# Shaping a minibinder against dihydroneopterin aldolase

The target is 7,8-dihydroneopterin aldolase from a Flavobacteriales bacterium: MAKILIENIQFFVKIGHLEVEHRVGNRIRLDVSFETDTRHAEETDELSDTVDYKAVFDVLKAQSEKPSKLIEHMARRMFDALVNGFPNASQWELKLAKLNPPVNGRVDQVSIVLKSGG

The starting design is a helical minibinder of 68 residues: QSRDERKLERQVDEALALQEDIVQGSESKRSLRRKLRRIIRKLKRLNSEASQVAVNGVEYLLEQVDRQ

In silico complex, binder last:
């Protein structure tokens, strides 16, 4: 088993409870990791022998196009899509960060982390 | 609806109209940058949570102009 990380994925998405947030959008950062058996692909150099990280990215992209009010809701939707979409992957971790959140103060980001094996 | 909320809406409306021009290529990059920067300046004067969101959104549009 090896761990694959896809880091610093950035999307501009409709997320938040303010009306303007759904008009103009907010930037989010995603960091995702999972475990899969890469031993066959390590020998064959064939994409079909591993979990394609581009396919993982595409699932996240598709889920990001659906608006949410809460980061918890968007993150759960993304996480469930990954778990259901890649049966050969396990030990998922997803961090979703909302960058420059609209608070009265300096906060660079607010994040949620979802993990397998809850 | 307050005066500041109407000002915010007008600037957001203008920015989203410019987004259409960005997609269609119907206006020069220099003109688009100038208009978007002016919108950002006006939004920053409102100094609210909603206007900060709008600033971030219009800055994203400016990035899209620069990538064309």
């Amino acid at each position: 088993m090896a761990k694959i990380l896809i880091e610093n994925i950035q999307f501009f998405v409709k997320i938040g409870h303010l009306e303007v947030e759904h008009r103009v959008g907010n930037r989010i950062r995603l960091d995702v990791s999972f475990e899969t058996d890469t031993r066959h692909a390590e020998e064959t150099d064939e994409l079909s022998d591993t979990v394609d990280y581009k396919a993982v990215f595409d699932v996240l992209k598709a889920q990001s196009e659906k608006p949410s009010k809460l980061i918890e809701h968007m993150a759960r939707r993304m996480f469930d899509a990954l778990v259901n979409g890649f049966p050969n992957a396990s030990q998922w971790e997803l961090k979703l960060a909302k960058l420059n959140p609209p608070v009265n103060g300096r906060v660079d980001q607010v994040s949620i982390v979802l993990k397998s094996g809850g | 609806q307050s005066r500041d909320e109407r000002k915010l809406e007008r600037q957001v409306d203008e920015a989203l109209a410019l987004q259409e021009d960005i997609v269609q290529g119907s206006e020069s990059k220099r003109s688009l940058r100038r208009k978007l920067r002016r919108i950002i300046r006006k939004l920053k004067r409102l100094n609210s949570e909603a206007s900060q969101v709008a600033v971030n959104g219009v800055e994203y549009l400016l990035e899209q102009v620069d990538r064309q």

The site on the target combines a helical stretch (Val20, Glu21, Arg23, Val24), strand residues (Phe12, Asn26, Arg27) and loops (Leu18, Gly25, and Asn100 through Gly105). The binder meets it with helices 1 and 3. All structures and binding outcomes here come from computational prediction, not from measurement.

Each trial makes substitutions in the incumbent, the best design so far, and is compared with it.

## Trial 1: Leu16Glu + Ala54Val + Tyr60Glu

The binder's Leu16 grazes target Arg23, Ala54 grazes target Val20 and Val24, and Tyr60 rests on target Phe12. What follows from adding two acids and enlarging the alanine?

Predicted affinity falls sharply, and the model cannot place the binder with confidence. Losing the aromatic partner of Phe12 is a plausible cause, though any of the three substitutions could contribute.

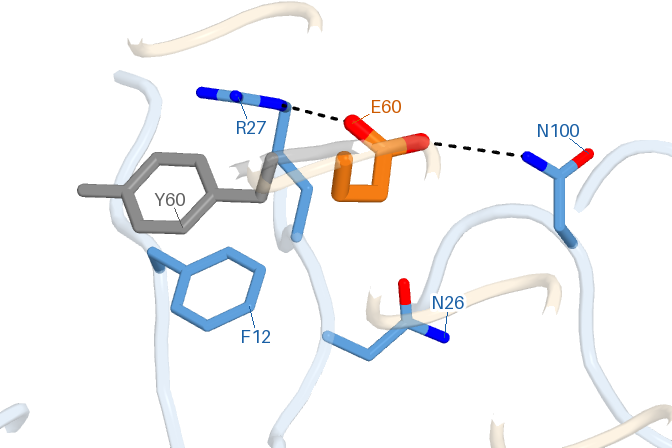
Tyr60Glu near target Phe12, Asn26, Arg27 and Asn100, with the old side chain gray, the new one orange and target residues blue. Here and below, any dashes link polar atoms that lie close in one sampled model; some don't hold up in repeat predictions, and the text doesn't count them.

## Trial 2: Val12Arg + Asp13Glu + Val53Tyr

On the binder, Val12 lies against target Arg23 and Val24, Asp13 forms a salt bridge with that arginine, and Val53 sits among target Val20, Glu21 and Pro102. How do larger side chains fare at all three?

The variant is predicted to bind far worse and has no reliable pose. Arginine may repel target Arg23, while tyrosine may overfill the valine's niche.

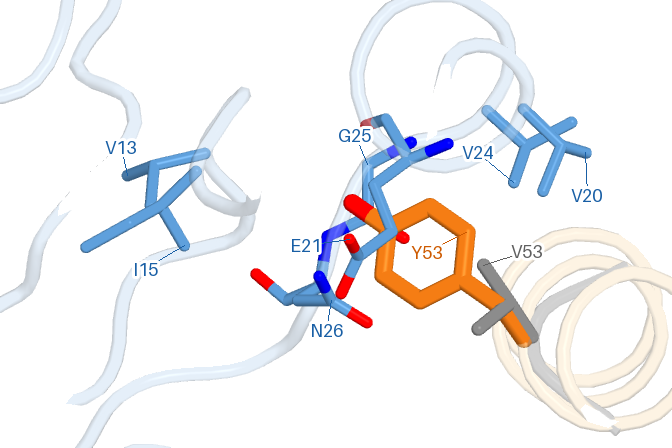
Val53Tyr overlaid on the earlier design's pose, with target residues including Val20, Glu21, Val24 and Asn26.

## Trial 3: Asp13Asn + Val53Met + Asn56Ile

Binder Asp13 pairs with target Arg23, Val53 touches target Val20, Glu21 and Pro102, and Asn56 brushes target Phe12 and Asn100. What does a less polar interface bring?

It brings a much poorer predicted binder, whose placement is uncertain. Asparagine lacks the charge for a salt bridge, and methionine, though flexible, may need more room than valine.

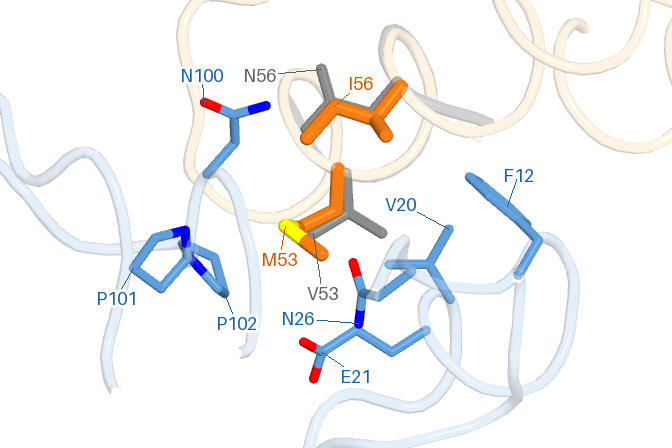
Val53Met and Asn56Ile overlaid on the earlier design's pose, near target Phe12, Val20, Glu21, Asn100 and Pro102.

## Trial 4: Gly57Tyr + Tyr60Phe + Glu63Lys

Along binder helix 3, Gly57 lightly touches target Phe12 and Val24, Tyr60 leans on Phe12, and Glu63 pairs with target Arg27. What happens with a new ring, a lost hydroxyl and a reversed charge?

In the prediction, this design scores far below the incumbent, with no dependable pose. Lysine would face a like charge in Arg27, and a ring at position 57 may hold the helix away from the target. These effects could mask whatever the subtler Tyr60Phe does.

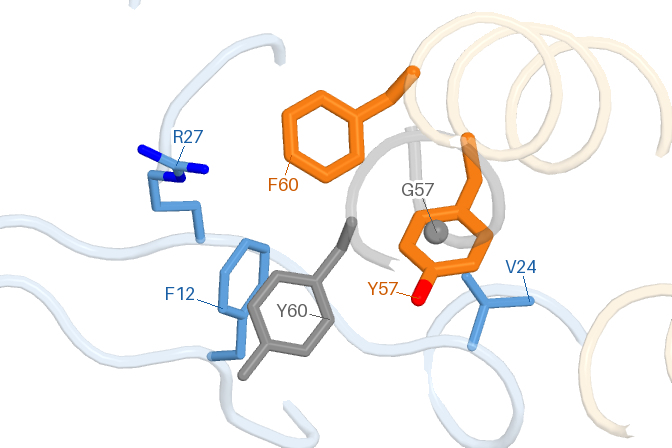
Gly57Tyr and Tyr60Phe beside target Phe12, Val24 and Arg27.

## Trial 5: Asp13Glu + Lys42Leu + Glu49Pro

The binder's Asp13 bridges to target Arg23, Lys42 has no steady target contact, and Glu49 lies on target Pro102 and Val103. How does the design respond to a longer acid, a leucine and a proline?

Predicted affinity falls. Glu13 keeps the salt bridge, binder Glu9 adds another to Arg23, and Leu42 stays off the interface. Pro49 touches Pro102 but loses Val103, so reduced coverage of the target loop may explain the decline.

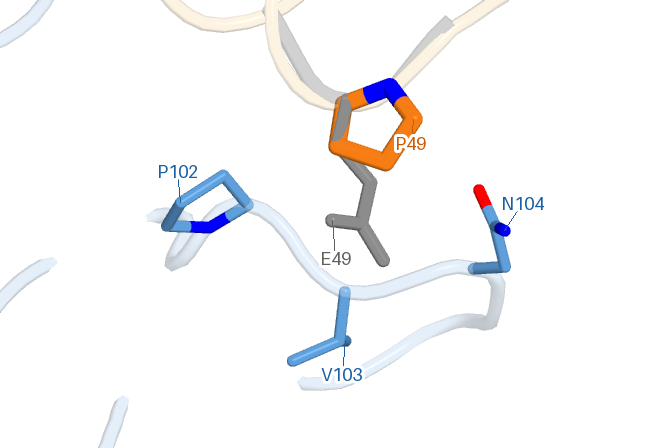
Glu49Pro against target Pro102, Val103 and Asn104.

## Trial 6: Ala17Arg + Glu49Leu + Gln52Lys

Neither Ala17 nor Gln52 of the binder steadily touches the target, while Glu49 rests on target Pro102 and Val103. What comes of two positive charges and a leucine?

The design is predicted to bind better and becomes the incumbent, carrying all three substitutions forward. Leu49 covers target Pro102, Val103 and Asn104, and Lys52 makes a hydrogen bond to the backbone of target Pro101. Arg17 finds no lasting partner.

Leucine probably suits the nonpolar proline and valine better than an acid does, and lysine can reach a backbone carbonyl. Their separate contributions are unknown.

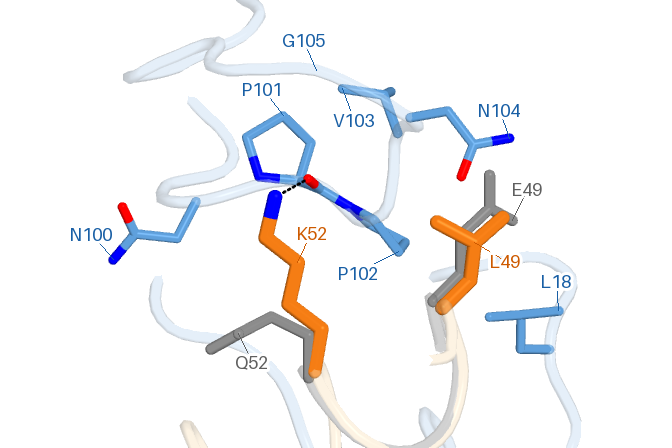
Glu49Leu and Gln52Lys beside target Leu18 and the loop from Asn100 to Gly105.

## Trial 7: Val53His + Asn56Phe + Tyr60Met

Binder Val53 nestles against target Val20, Glu21 and Pro102, Asn56 skims target Phe12 and Asn100, and Tyr60 covers Phe12. What if rings go in at the first two positions and the third loses its own?

Predicted binding is far worse, and no convincing pose emerges. The new rings may crowd the middle of helix 3, while methionine offers Phe12 no flat face.

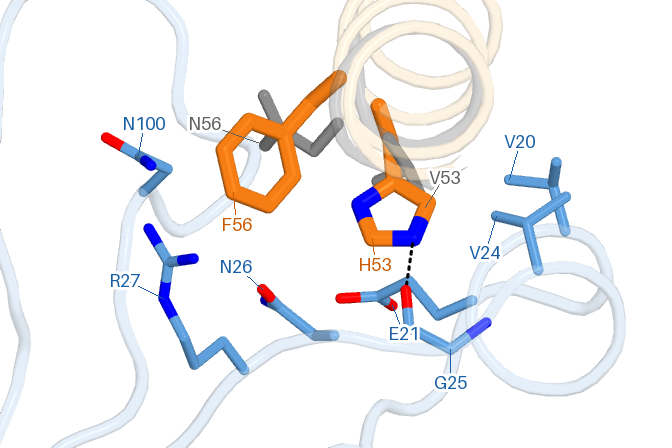
Val53His and Asn56Phe near target residues including Val20, Glu21, Asn26 and Asn100.

## Trial 8: Val12Glu + Leu49Phe + Val53Leu

The binder's Val12 contacts target Arg23 and Val24, Leu49 spans target Pro102 to Asn104, and Val53 meets target Val20, Glu21 and Pro102. How do an acid near the arginine and two bigger hydrophobic groups work together?

Predicted affinity drops steeply, leaving the binder's position unresolved. Even leucine may be too large at position 53, although Phe49 or the loss of nonpolar packing at position 12 could also be responsible.

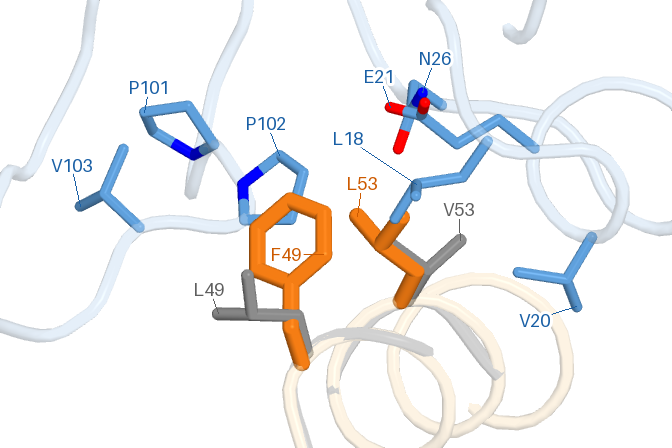
Val53Leu and Leu49Phe overlaid on the earlier design's pose, near target Leu18, Val20, Glu21, Pro102 and Val103.

## Trial 9: Asp13Glu + Tyr60Asp

Binder Asp13 pairs with target Arg23, and Tyr60 lies on target Phe12, near target Arg27. What is the effect of lengthening one acid and introducing another?

This is a far poorer predicted binder. Asp60 still touches Phe12 and gains a salt bridge to Arg27. Glu13 now only grazes Arg23, which pairs with binder Glu9 instead. The new salt bridges apparently do not make up for the lost ring and the lost pairing at position 13.

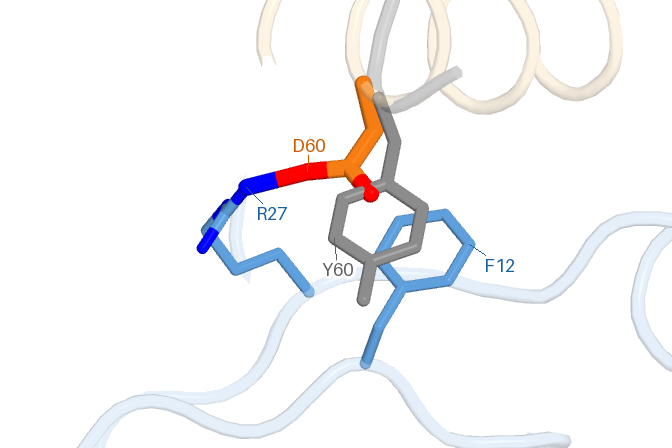
Tyr60Asp beside target Phe12 and Arg27.

## Trial 10: Leu49Pro + Ala50Asp + Glu59Asp

On the binder, Leu49 covers target Pro102 to Asn104, Ala50 just reaches target Leu18 and Val20, and Glu59 has no regular partner. Where do a proline and two aspartates leave the design?

It scores below the incumbent in predicted binding. Asp50 settles against Val20, and Asp59 remains uninvolved. Pro49 keeps Pro102 and Asn104 but misses Val103, as in trial 5, which suggests that reaching this valine matters.

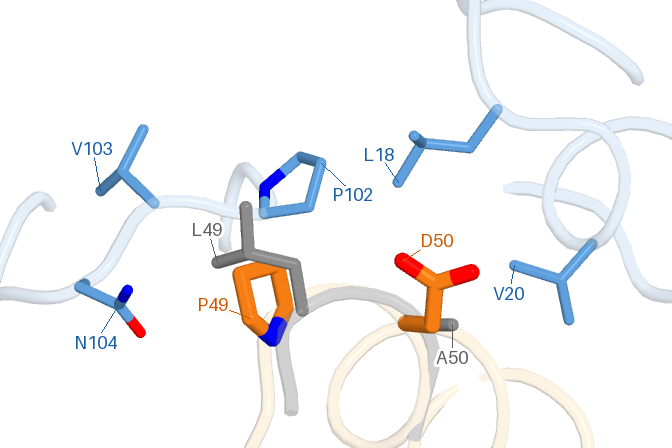
Leu49Pro and Ala50Asp with target Leu18, Val20, Pro102, Val103 and Asn104.

## Trial 11: Leu8Phe + Leu16Val + Ala50Glu

Binder Leu8 makes no steady target contact, Leu16 brushes target Arg23, and Ala50 brushes target Leu18 and Val20. What happens when positions 8 and 50 grow and position 16 shrinks?

The variant is predicted to bind worse. Yet Phe8 and Glu50 both pack against Val20, Val16 still skims Arg23, and binder Glu9 gains a salt bridge to that arginine. These contacts do not explain the decline.

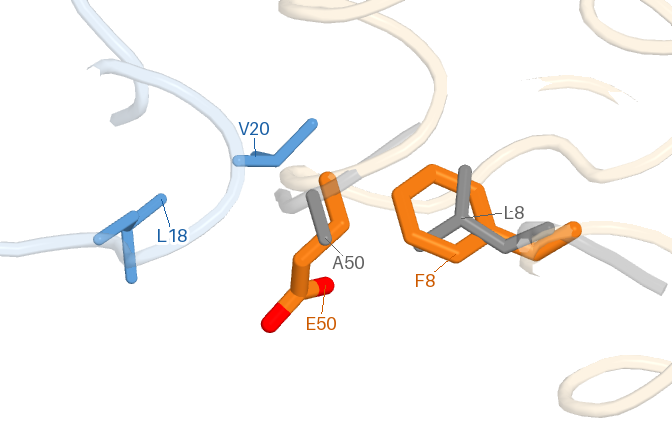
Ala50Glu and Leu8Phe near target Leu18 and Val20.

## Trial 12: Val53Tyr + Gly57Pro

The binder's Val53 fits against target Val20, Glu21 and Pro102, and Gly57 passes close to target Phe12 and Val24. How does helix 3 take a tyrosine and a proline here?

Predicted affinity falls a long way, and the model settles on no trustworthy pose. Tyrosine may again crowd the site, and a proline in mid-helix removes a backbone hydrogen bond and can cause a kink.

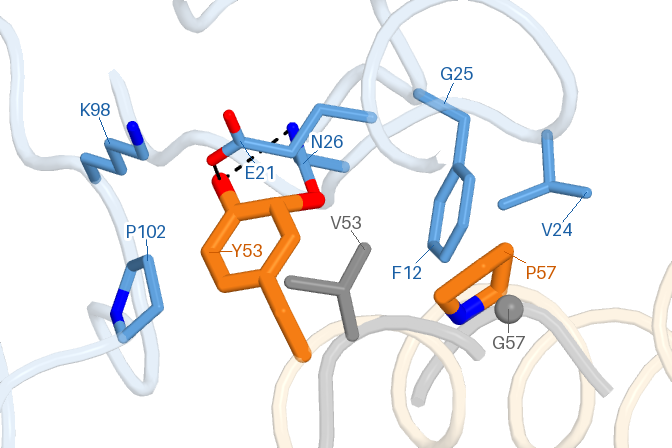
Val53Tyr and Gly57Pro near target residues including Phe12, Glu21, Val24 and Pro102.

## Trial 13: Leu16Trp + Lys52Arg

Binder Leu16 lightly touches target Arg23, and Lys52 donates a hydrogen bond to the backbone of target Pro101. What do bulkier side chains do at both positions?

They give a much poorer predicted binder. Trp16 packs against Arg23, and Arg52 bonds to the backbones of both Pro101 and target Val103. The added contacts leave the loss unexplained, and show that touching more of the target need not improve predicted binding.

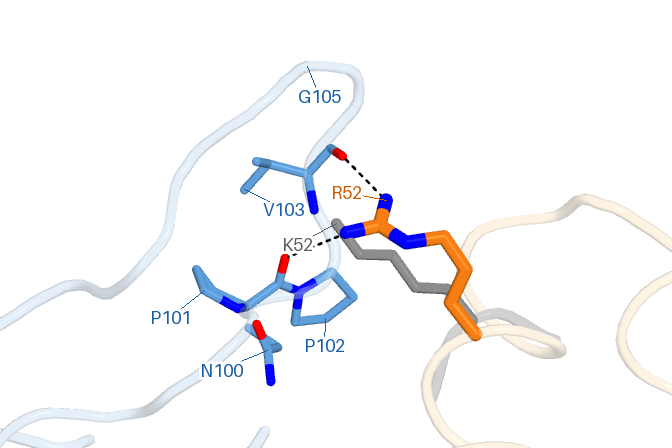
Lys52Arg beside target Asn100, Pro101, Pro102, Val103 and Gly105.

## Trial 14: Lys44Gln + Arg45Pro + Ala50Glu

Lys44 and Arg45 in binder helix 2 have no stable target contacts, while Ala50 grazes target Leu18 and Val20. What results from removing two positive charges, introducing a proline and adding an acid?

Predicted affinity rises, and this design takes over as the incumbent with all three substitutions. Glu50 lies against Val20, presumably using the nonpolar stem of its side chain, while Gln44 and Pro45 stay off the target.

Glu50 made the same contact in trial 11, where predicted binding fell, so that contact alone does not decide the outcome. The helix 2 substitutions may act indirectly through the binder's shape or charge.

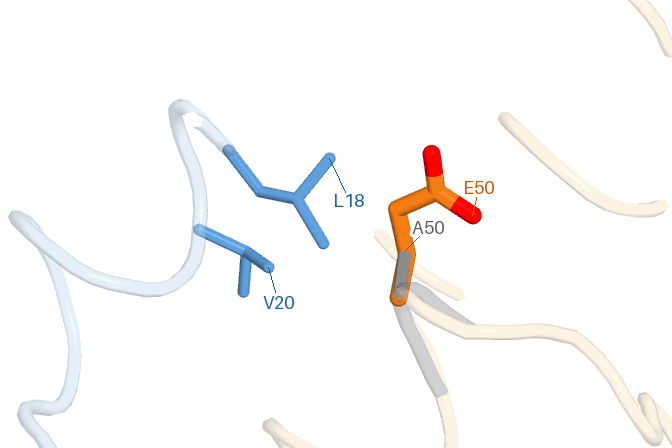
Ala50Glu next to target Leu18 and Val20.

## Trial 15: Ala15Val + Leu16Val

In binder helix 1, Ala15 has no steady target contact and Leu16 only skims target Arg23. How does a pair of valines compare?

The pair is predicted to bind better, and both valines pass into the new incumbent. Val15 packs against target Val24, and Val16 against Arg23. Elsewhere on the binder, Glu9 forms a salt bridge with Arg23, Val12 reaches target Val20, and Gln19 makes a hydrogen bond to the backbone of Val24.

Helix 1 seems to sit more snugly on the target. Val16 only grazed Arg23 in trial 11, so its fit probably depends on the accompanying substitutions.

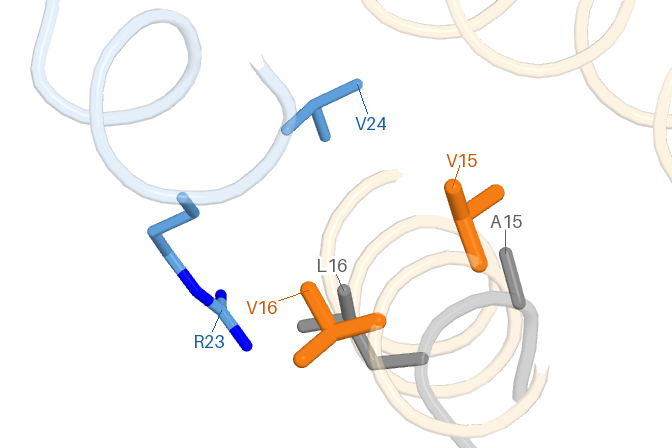
Leu16Val and Ala15Val against target Arg23 and Val24.

## Trial 16: Val53Arg + Tyr60Phe + Glu63Ile

Binder Val53 contacts target Val20, Glu21 and Pro102, Tyr60 now rests on both target Phe12 and Arg27, and Glu63 pairs with Arg27. What if an arginine goes in near Glu21 while the hydroxyl and the acid are removed?

The design scores far below the incumbent in predicted binding and lacks a credible pose. Arginine could in principle pair with Glu21, but it is probably too large here, and isoleucine cannot keep the salt bridge to Arg27.

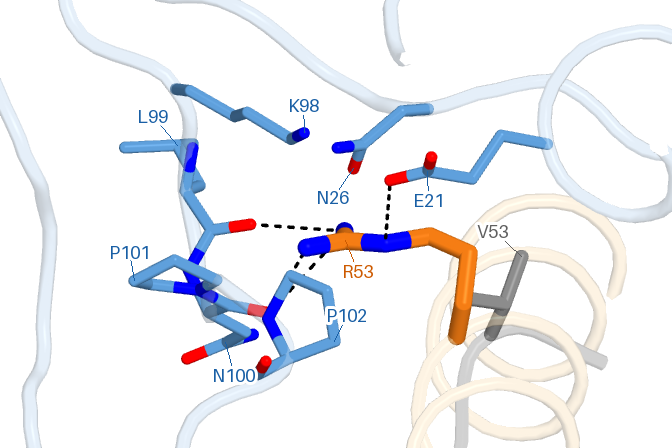
Val53Arg near target residues including Glu21, Asn26, Asn100 and Pro102.

## The final design and what the target wants

The best design is the one from trial 15: QSRDERKLERQVDEVVRLQEDIVQGSESKRSLRRKLRRIIRKLQPLNSLESKVAVNGVEYLLEQVDRQ

It carries Ala15Val + Leu16Val + Ala17Arg + Lys44Gln + Arg45Pro + Glu49Leu + Ala50Glu + Gln52Lys. It is predicted to bind far better than the starting design, and its interface is modelled with confidence.

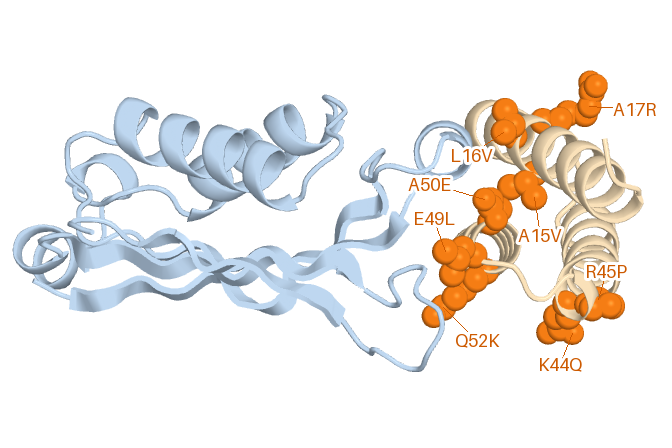
The final complex, with the target pale blue, the binder pale orange and side chains that differ from the start as orange spheres.

On binder helix 1, the predictions favor compact nonpolar side chains flanked by polar ones. Valines at 12, 15 and 16 cover target Val20, Arg23 and Val24, while Glu9 and Asp13 pair with Arg23 and Gln19 bonds to the backbone of Val24.

On helix 3, they favor leucine at 49 across target Pro102 to Asn104, with Lys52 and Asn56 bonding to the target backbone at Pro101 and Asn100. Glu50 and a small valine at 53 meet target Val20. Further along, Tyr60 rests on target Phe12 and Arg27, and Glu63 supplies the acid for that arginine.

The predictions argue most consistently against enlarging binder Val53, since every variant that did so lost its pose, and against replacing Tyr60 or Asp13. They also disfavor proline at 49, rings at 56 or 57, charge at 12 and loss of the acid at 63. Because no substitution was tested alone, these preferences are inferred from combinations.